The target is the ribosomal N-acetyltransferase YdaF from Pseudomonadota.

Target sequence: MIGSVGLFKWNPGWRCCTLGYELARSRQGQGLMSEALRAALAWGFKHMALNRIEAQVHPDNQASLTLLERLGFKVEGRARQAGFWLGRYQDLVNLSLLREESALAAAV

Starting antibody Fv, with VH and VL each numbered sequentially: VH: QVQLVQSGAEVKKPGASVKVSCKGSGYSFAAGIIHWVRQAPGQRLEWIGEIFLIFGLTKYNQKFKGRVTLTVDISASTAYMELSSLRSEDTAVYYCARALYDDEGPIGLGIWGQGTLVTVSS VL: DVVMTQSPLSLPVTPGEPASISCRSSQSLVDKNGVTQLNWYLQKPGQSPQLLIYGASNRFSGVPDRFSGSGSGTDFTLKISRVEAEDVGVYYCMQDFYTPDTFGQGTKVEIK

Folding the sequences together gives this model.
């Protein structure tokens, strides 16, 4: 099982989505998730005409931060208490990828 | 890596439908995009469409306008292409292929099924 | 649709000699970041197509270094520095920058 991946909160007027995924624990699963993320970004840029893809990651999730940085995402800030789980509010790091910054973009 | 194994050859009459399967190896199958491409005898390769497997999202060549449907059964690691209202011109070898990507962008169709001959004759 | 035009359509070659195949697209295949989406495929007799070159000039994994691609914009070239018997088949250029994806007519390379 490689986990899950999705493009959420699609705003076609602003050409924007949020990328969501669950990173697998195994090295094999993380490699497959990287492949799935590249496919999702390429699809979003080519077939959904996206300009901006957003992501939110827990600040302690270094594996995801490293993966998103390798895919070209840039950190935009830390959103205080932006999520709630495990019985408490938690910070989230906000990241984005712009079409003109991505090697995965295609003609629209 | 991923291998793609397609269903066997089919003979159909005009007006019928055909459904070609493309089974991928391993759980990595669902992580990608499958393209369908056909080749009529002596003709160039022709792109039919693509499906992003985990979401079932599709994009079609408008040439096939309403006659083609791409689907996936993730639990069976199998993609399907169904072509309806068959004509003799649809006689071709039908291929599935997996798109590959790296950090520098799209790579192309790096993994191909063996092809499925569909013959449409009266 | 983007039209891909190959030349020549038939290319008889002598083993050990170079070969060159031209591909022209009806629209530029270069994005604003300079990334080119032009691929080359070989279909050997009785086989599925196999990827040779992507991004106009990058060899796909396992492709011998006698194959090279070049070009930008609308004009592209595949070269085989020394043709071997195993290189016979039909070569296709293909663009995946615009929807629908489109292929050239093919160039049949055969030993004369």
């Amino acid at each position: 099982m490689i986990g899950s991946v999705g493009l959420f909160k699609w705003n076609p007027g602003w050409r924007c989505c949020t990328l969501g995924y669950e990173l697998a624990r195994s090295r094999q699963g993380q490699g497959l998730m990287s492949e799935a993320l590249r496919a999702a970004l390429a699809w979003g840029f080519k077939h959904m005409a996206l300009n901006r893809i957003e992501a939110q990651v827990h600040p302690d999730n270094q594996a995801s931060l490293t993966l998103l940085e390798r895919l070209g995402f840039k950190v935009e800030g830390r959103a205080r208490q932006a999520g709630f789980w495990l019985g408490r509010y938690q910070d989230l790091v906000n990241l984005s990828l712009l079409r003109e910054e991505s090697a995965l973009a295609a003609a629209v | 890596q991923v291998q793609l194994v397609q269903s066997g050859a089919e003979v159909k009459k005009p007006g019928a439908s055909v459904k070609v399967s493309c089974k991928g190896s391993g759980y990595s199958f669902a992580a990608g995009i499958i393209h369908w491409v056909r080749q009529a005898p002596g003709q160039r390769l022709e792109w039919i469409g693509e499906i992003f497997l985990i979401f079932g999202l599709t994009k079609y060549n408008q040439k096939f306008k309403g006659r083609v449907t791409l689907t996936v059964d993730i639990s069976a690691s199998t993609a399907y292409m169904e072509l309806s209202s068959l004509r003799s011109e649809d006689t071709a070898v039908y291929y599935c292929a997996r798109a590959l990507y790296d950090d520098e962008g799209p790579i192309g169709l790096g993994i191909w099924g063996q092809g499925t001959l569909v013959t449409v004759s009266s | 649709d983007v039209v891909m035009t190959q030349s020549p359509l038939s290319l008889p070659v002598t083993p050990g000699e170079p070969a060159s195949i031209s591909c022209r697209s009806s629209q530029s295949l270069v994005d604003k970041n300079g990334v080119t989406q032009l691929n080359w495929y070989l279909q050997k007799p009785g086989q599925s197509p196999q990827l040779l070159i992507y991004g106009a000039s990058n060899r796909f994994s396992g492709v011998p270094d006698r194959f090279s691609g070049s070009g930008s914009g609308t004009d592209f070239t595949l070269k085989i520095s020394r043709v071997e018997a195993e290189d016979v088949g039909v070569y296709y250029c293909m663009q995946d920058f615009y929807t629908p994806d489109t292929f050239g007519q093919g160039t049949k390379v055969e030993i004369k």

All structures and binding outcomes here are computed predictions, and none comes from an assay.

What does VL D31N do? The aspartate, in CDR-L1, only grazes target A105. This variant scores above the starting design and becomes the best design so far. The asparagine forms a hydrogen bond to the backbone of target A105, and nearby VL N33 gains contact with target E101. The likely reason is that an amide can donate a hydrogen bond to a backbone carbonyl, which a charged aspartate cannot.

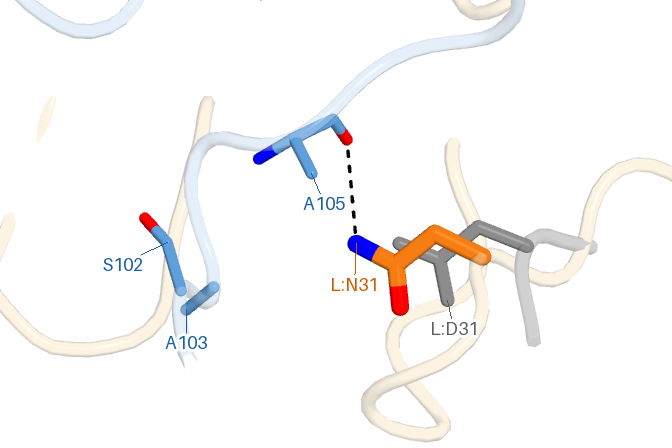
VL D31N near target S102, A103 and A105, with the old side chain in gray, the new one in orange and target residues in blue. Here and below, any dashes link polar atoms that lie close in one sampled model; a bond that most other predictions lack is treated as absent in the text.

How does VH G105F + VL K32E fare? The glycine, in CDR-H3, brushes target A103 and L104, while the CDR-L1 lysine rests against target E100. Predicted affinity is lower than for the best design so far, and both substitutions are dropped. The phenylalanine makes no more contact than glycine did, and the glutamate hardly reaches target E100. VL N33 shifts from target E101 toward R99 and E100, and VH I54 loses target V5. Charge repulsion or unhelpful bulk could be responsible, but the pair does not separate them.

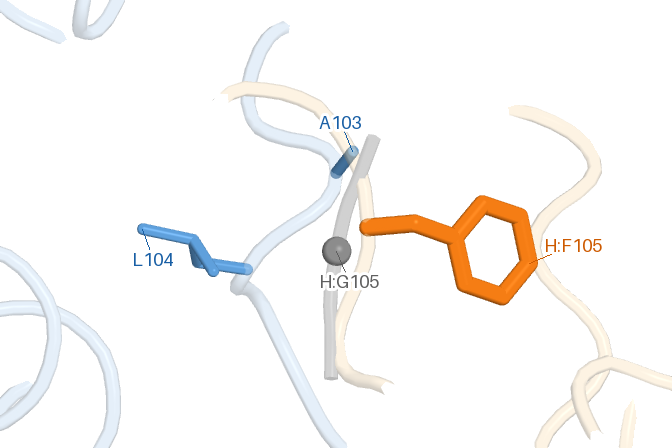
VH G105F with target A103 and L104.

What about VL K32R + T99D? The lysine lies against target E100, and the CDR-L3 threonine has glancing contact with target K46 and H47. By the score, the variant is inferior to the best design so far, so it is set aside. Arginine keeps the contact with target E100, but the aspartate finds no stable partner. Target A103 now meets VL N33 in place of VL V35. These small shifts do not clearly explain the result.

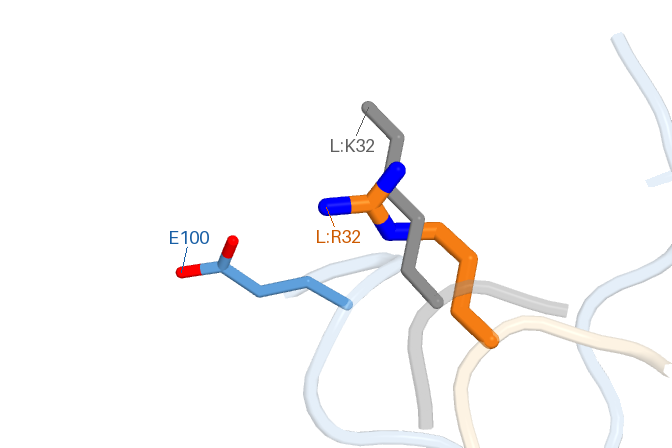
VL K32R with target E100.

What happens with VL Y98S? This CDR-L3 tyrosine sits against target A107, near the end of the target chain. The variant scores below the best design so far, and the tyrosine stays. Serine makes no lasting contact, and its neighbor VL F97 loses both its packing against target A106 and its backbone hydrogen bond with A107. Farther away, a salt bridge between VH D103 and target R70 also goes. The aromatic ring probably helps hold the target's tail where the two backbones can pair.

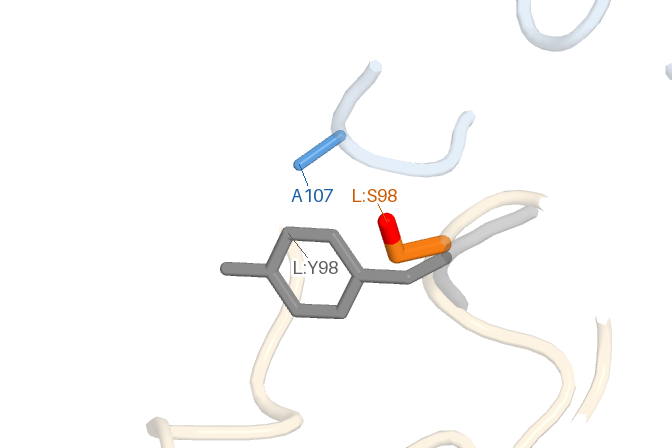
VL Y98S with target A107.

How does VL Q37F compare? The glutamine, in CDR-L1, only skims target A105 and A106. Predicted affinity is higher, and the substitution joins VL D31N in the best design so far. The phenylalanine packs against both alanines. The rest of the loop also engages more closely: VL N31 adds a hydrogen bond to the backbone of target S102, while VL N33 bonds to the backbone of target E101 and touches A103. A nonpolar side chain seems to suit this alanine-rich stretch, and may settle it against CDR-L1.

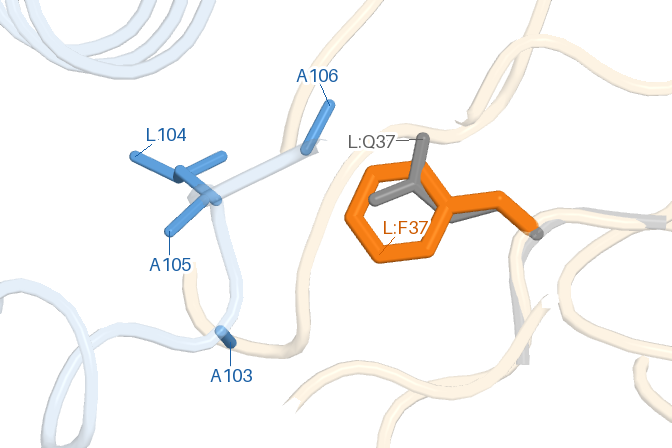
VL Q37F with target A103, L104, A105 and A106.

What comes of VH E104W + G105W? In CDR-H3, the glutamate lightly touches target A103, and the glycine is just within reach of target A103 and L104. The variant scores far below the best design so far and is discarded. Neither tryptophan makes more than marginal contact, VH W104 with target R70 and A103, and VH W105 with target L104. VL N33 loses its bond to the backbone of target E101, although VH A31 gains contact with target E35 and VL N31 bonds to the backbone of target A103. The contacts do not account for so large a drop, but the loop may accommodate bulky rings poorly or need its flexible glycine.

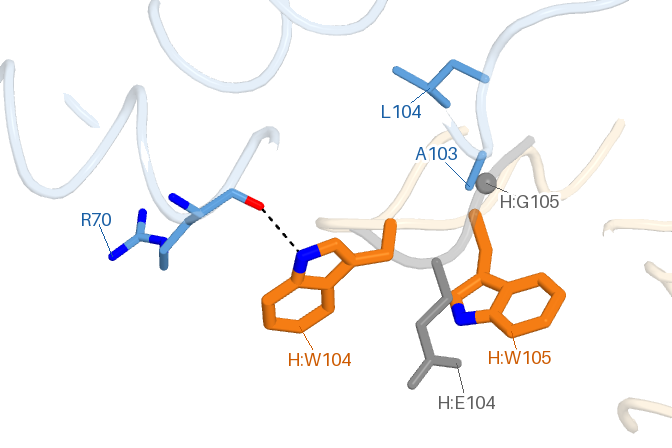
VH E104W + G105W with target R70, A103 and L104.

What is the effect of VH D103Q? This CDR-H3 aspartate forms a salt bridge with target R38 and leans on target R70. Predicted affinity is about the same, so the best design so far keeps its aspartate. Glutamine only grazes the two arginines, while the backbone of VH D102 picks up a hydrogen bond to target R38. That bond may compensate, or the salt bridge may be worth little, as is common when water competes for the charges.

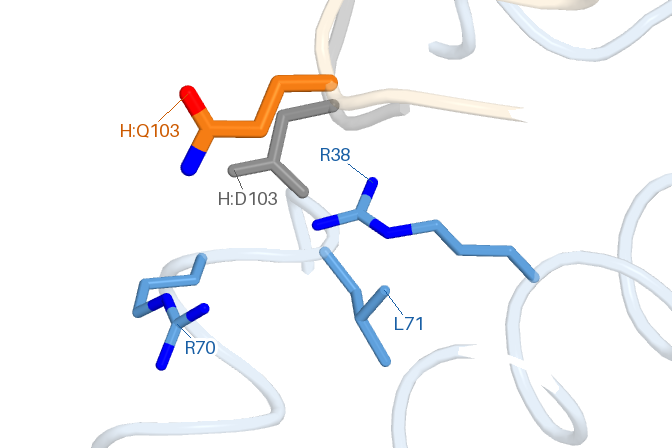
VH D103Q with target R38, R70 and L71.

Where does VH E50L + VL F37Y land? The CDR-H2 glutamate contacts target W43 and H47, with a hydrogen bond to the histidine, and the phenylalanine covers target A105 and A106. This variant is far inferior by the score to the best design so far, and neither substitution is kept. Leucine retains only target W43, which VH I33 no longer touches. The tyrosine packs against target A106 and forms hydrogen bonds to the backbone of A103, A105 and A106, so added bonds do not guarantee a better prediction. Disturbed packing around target W43 or the cost of burying a hydroxyl could be at fault, and neither substitution can be singled out.

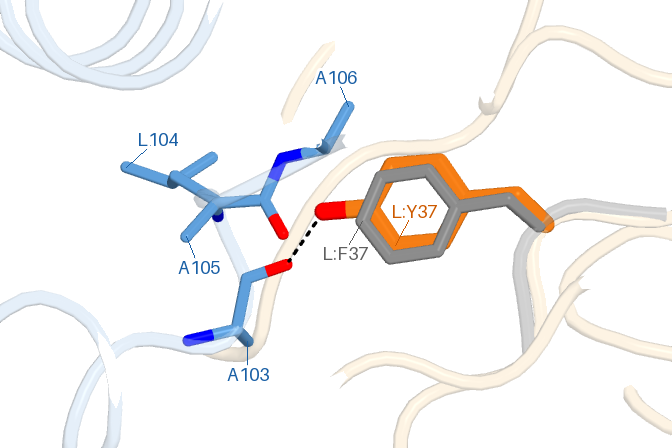
VL F37Y with target A103, L104, A105 and A106.

What does VH F55L + D102S do? The CDR-H2 phenylalanine lies on target V5 and G6, in a strand, and the CDR-H3 aspartate makes faint contact with target R38 and L104. The variant is superior by the score, and both substitutions enter the best design so far. Leucine only brushes the strand, and serine remains as peripheral as the aspartate was. The new contact is a hydrogen bond from the backbone of VH Y101 to target R38. Serine may let CDR-H3 adjust to make that bond, but the gain can only be credited to the pair.

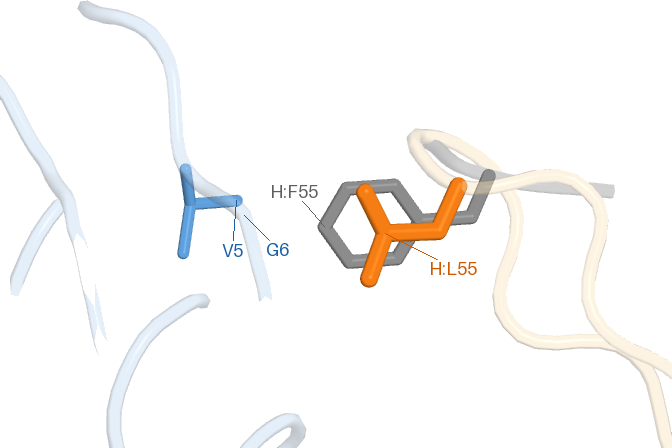
VH F55L with target V5 and G6.

How does VH E50S fare? The glutamate sits against target W43 and H47 and is hydrogen-bonded to the latter. This variant scores about level with the best design so far and is not carried forward. Serine keeps contact with target W43 and gives up H47, which suggests that the histidine bond is dispensable. Its loss alone is therefore an unlikely explanation for the large drop with VH E50L + VL F37Y.

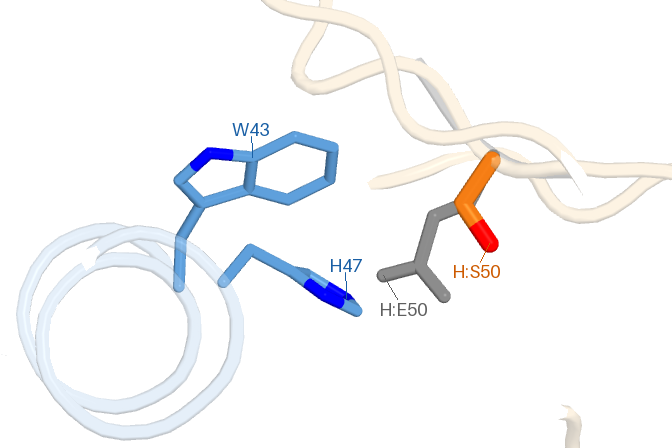
VH E50S with target W43 and H47.

What happens with VH F52L? This CDR-H2 phenylalanine rests on target A39, A40 and W43, along one face of a helix. Predicted affinity is essentially unchanged, and the best design so far retains the phenylalanine. Leucine reaches the same residues, so the position appears to need nonpolar packing more than an aromatic ring.

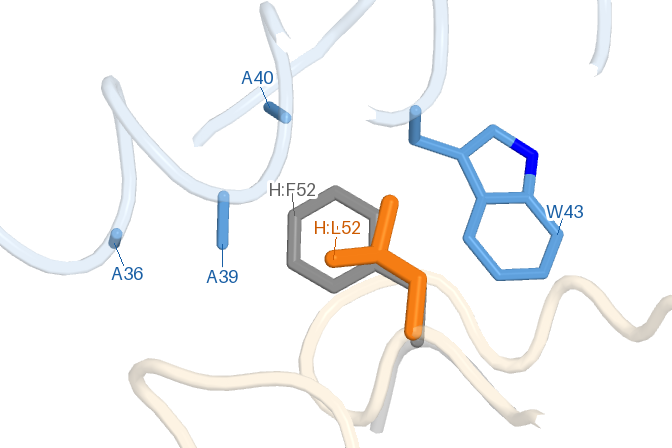
VH F52L with target A36, A39, A40 and W43.

What about VL F37M? The phenylalanine lies across target A105 and A106. By the score, the variant is on a par with the best design so far, which stays as it is. Methionine packs against target A106 alone, and that appears to be enough. This fits a preference for a sizable nonpolar side chain over the original glutamine.

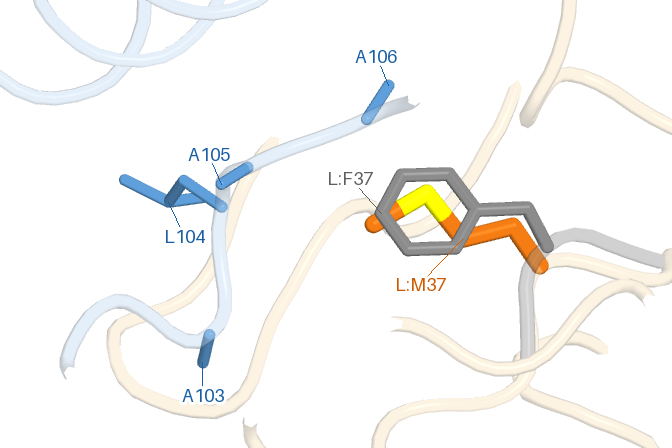
VL F37M with target A103, L104, A105 and A106.

How does VL K32I compare? The lysine is in contact with target E100. The variant scores about the same as the best design so far, and the lysine is kept. Isoleucine still touches target E100, although VL N33 loses its bond to the backbone of target E101 and its contact with A103. A positive charge here seems to add little, despite the neighboring acid.

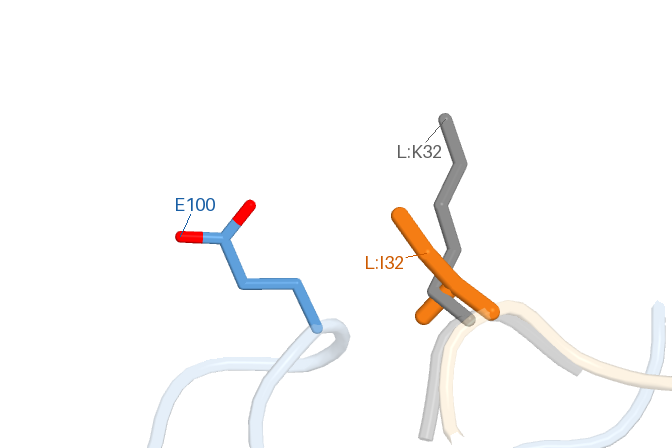
VL K32I with target E100.

What is the effect of VL N33L? This CDR-L1 asparagine lies along target E101, S102 and A103 and forms a hydrogen bond to the backbone of E101. Predicted affinity is comparable to that of the best design so far, so the substitution is not adopted. Leucine covers the same residues without the bond, suggesting that fit matters more than polarity at this position.

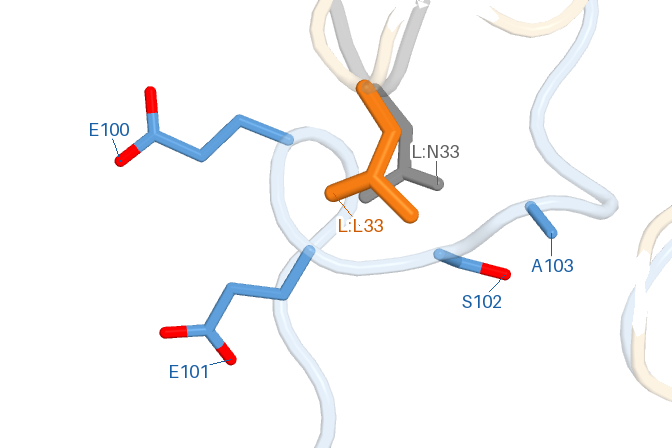
VL N33L with target E100, E101, S102 and A103.

The overall best design carries VH F55L + D102S and VL D31N + Q37F. It scores far above the starting design, and its interface is predicted with confidence.

Final sequence: VH: QVQLVQSGAEVKKPGASVKVSCKGSGYSFAAGIIHWVRQAPGQRLEWIGEIFLILGLTKYNQKFKGRVTLTVDISASTAYMELSSLRSEDTAVYYCARALYSDEGPIGLGIWGQGTLVTVSS VL: DVVMTQSPLSLPVTPGEPASISCRSSQSLVNKNGVTFLNWYLQKPGQSPQLLIYGASNRFSGVPDRFSGSGSGTDFTLKISRVEAEDVGVYYCMQDFYTPDTFGQGTKVEIK

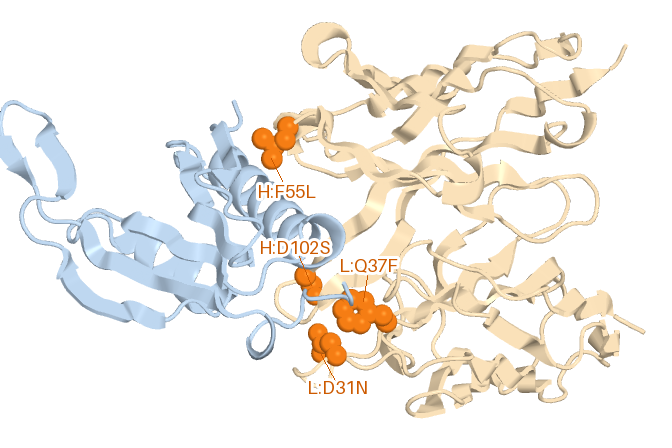
The whole final complex, with the target in pale blue, the binder in pale orange and the side chains that differ from the start as orange spheres.

What does this target want from a binder? The predictions favor one that holds both the helical face around target A39 and W43 and the tail running from target E100 to A107. On the helix, VH I33, F52, L57 and Y101 supply nonpolar and aromatic packing, and leucine serves about equally at VH 52. Salt bridges surround this patch, joining VH R98 to target E35, VH D103 to target R38 and R70, and VL D101 to target K46. Not every polar contact is needed, since glutamine at VH 103 and serine at VH 50 each leave predicted affinity about the same.

Along the tail, the predictions favor a hydrogen bond donor such as asparagine at VL 31, a nonpolar phenylalanine or methionine at VL 37, and tyrosine at VL 98, next to the backbone pairing of VL F97 with target A107. VL 32 and 33 each tolerate an aliphatic side chain. In VH, leucine at 55 and serine at 102 are favored together.

The predictions argue against trimming VL Y98 to serine, and both variants with large aromatics at VH 105 score lower, though each carries another substitution. They also disfavor VL K32R + T99D and, strongly, VH E50L + VL F37Y, with the caution that each of these was assessed only as a pair.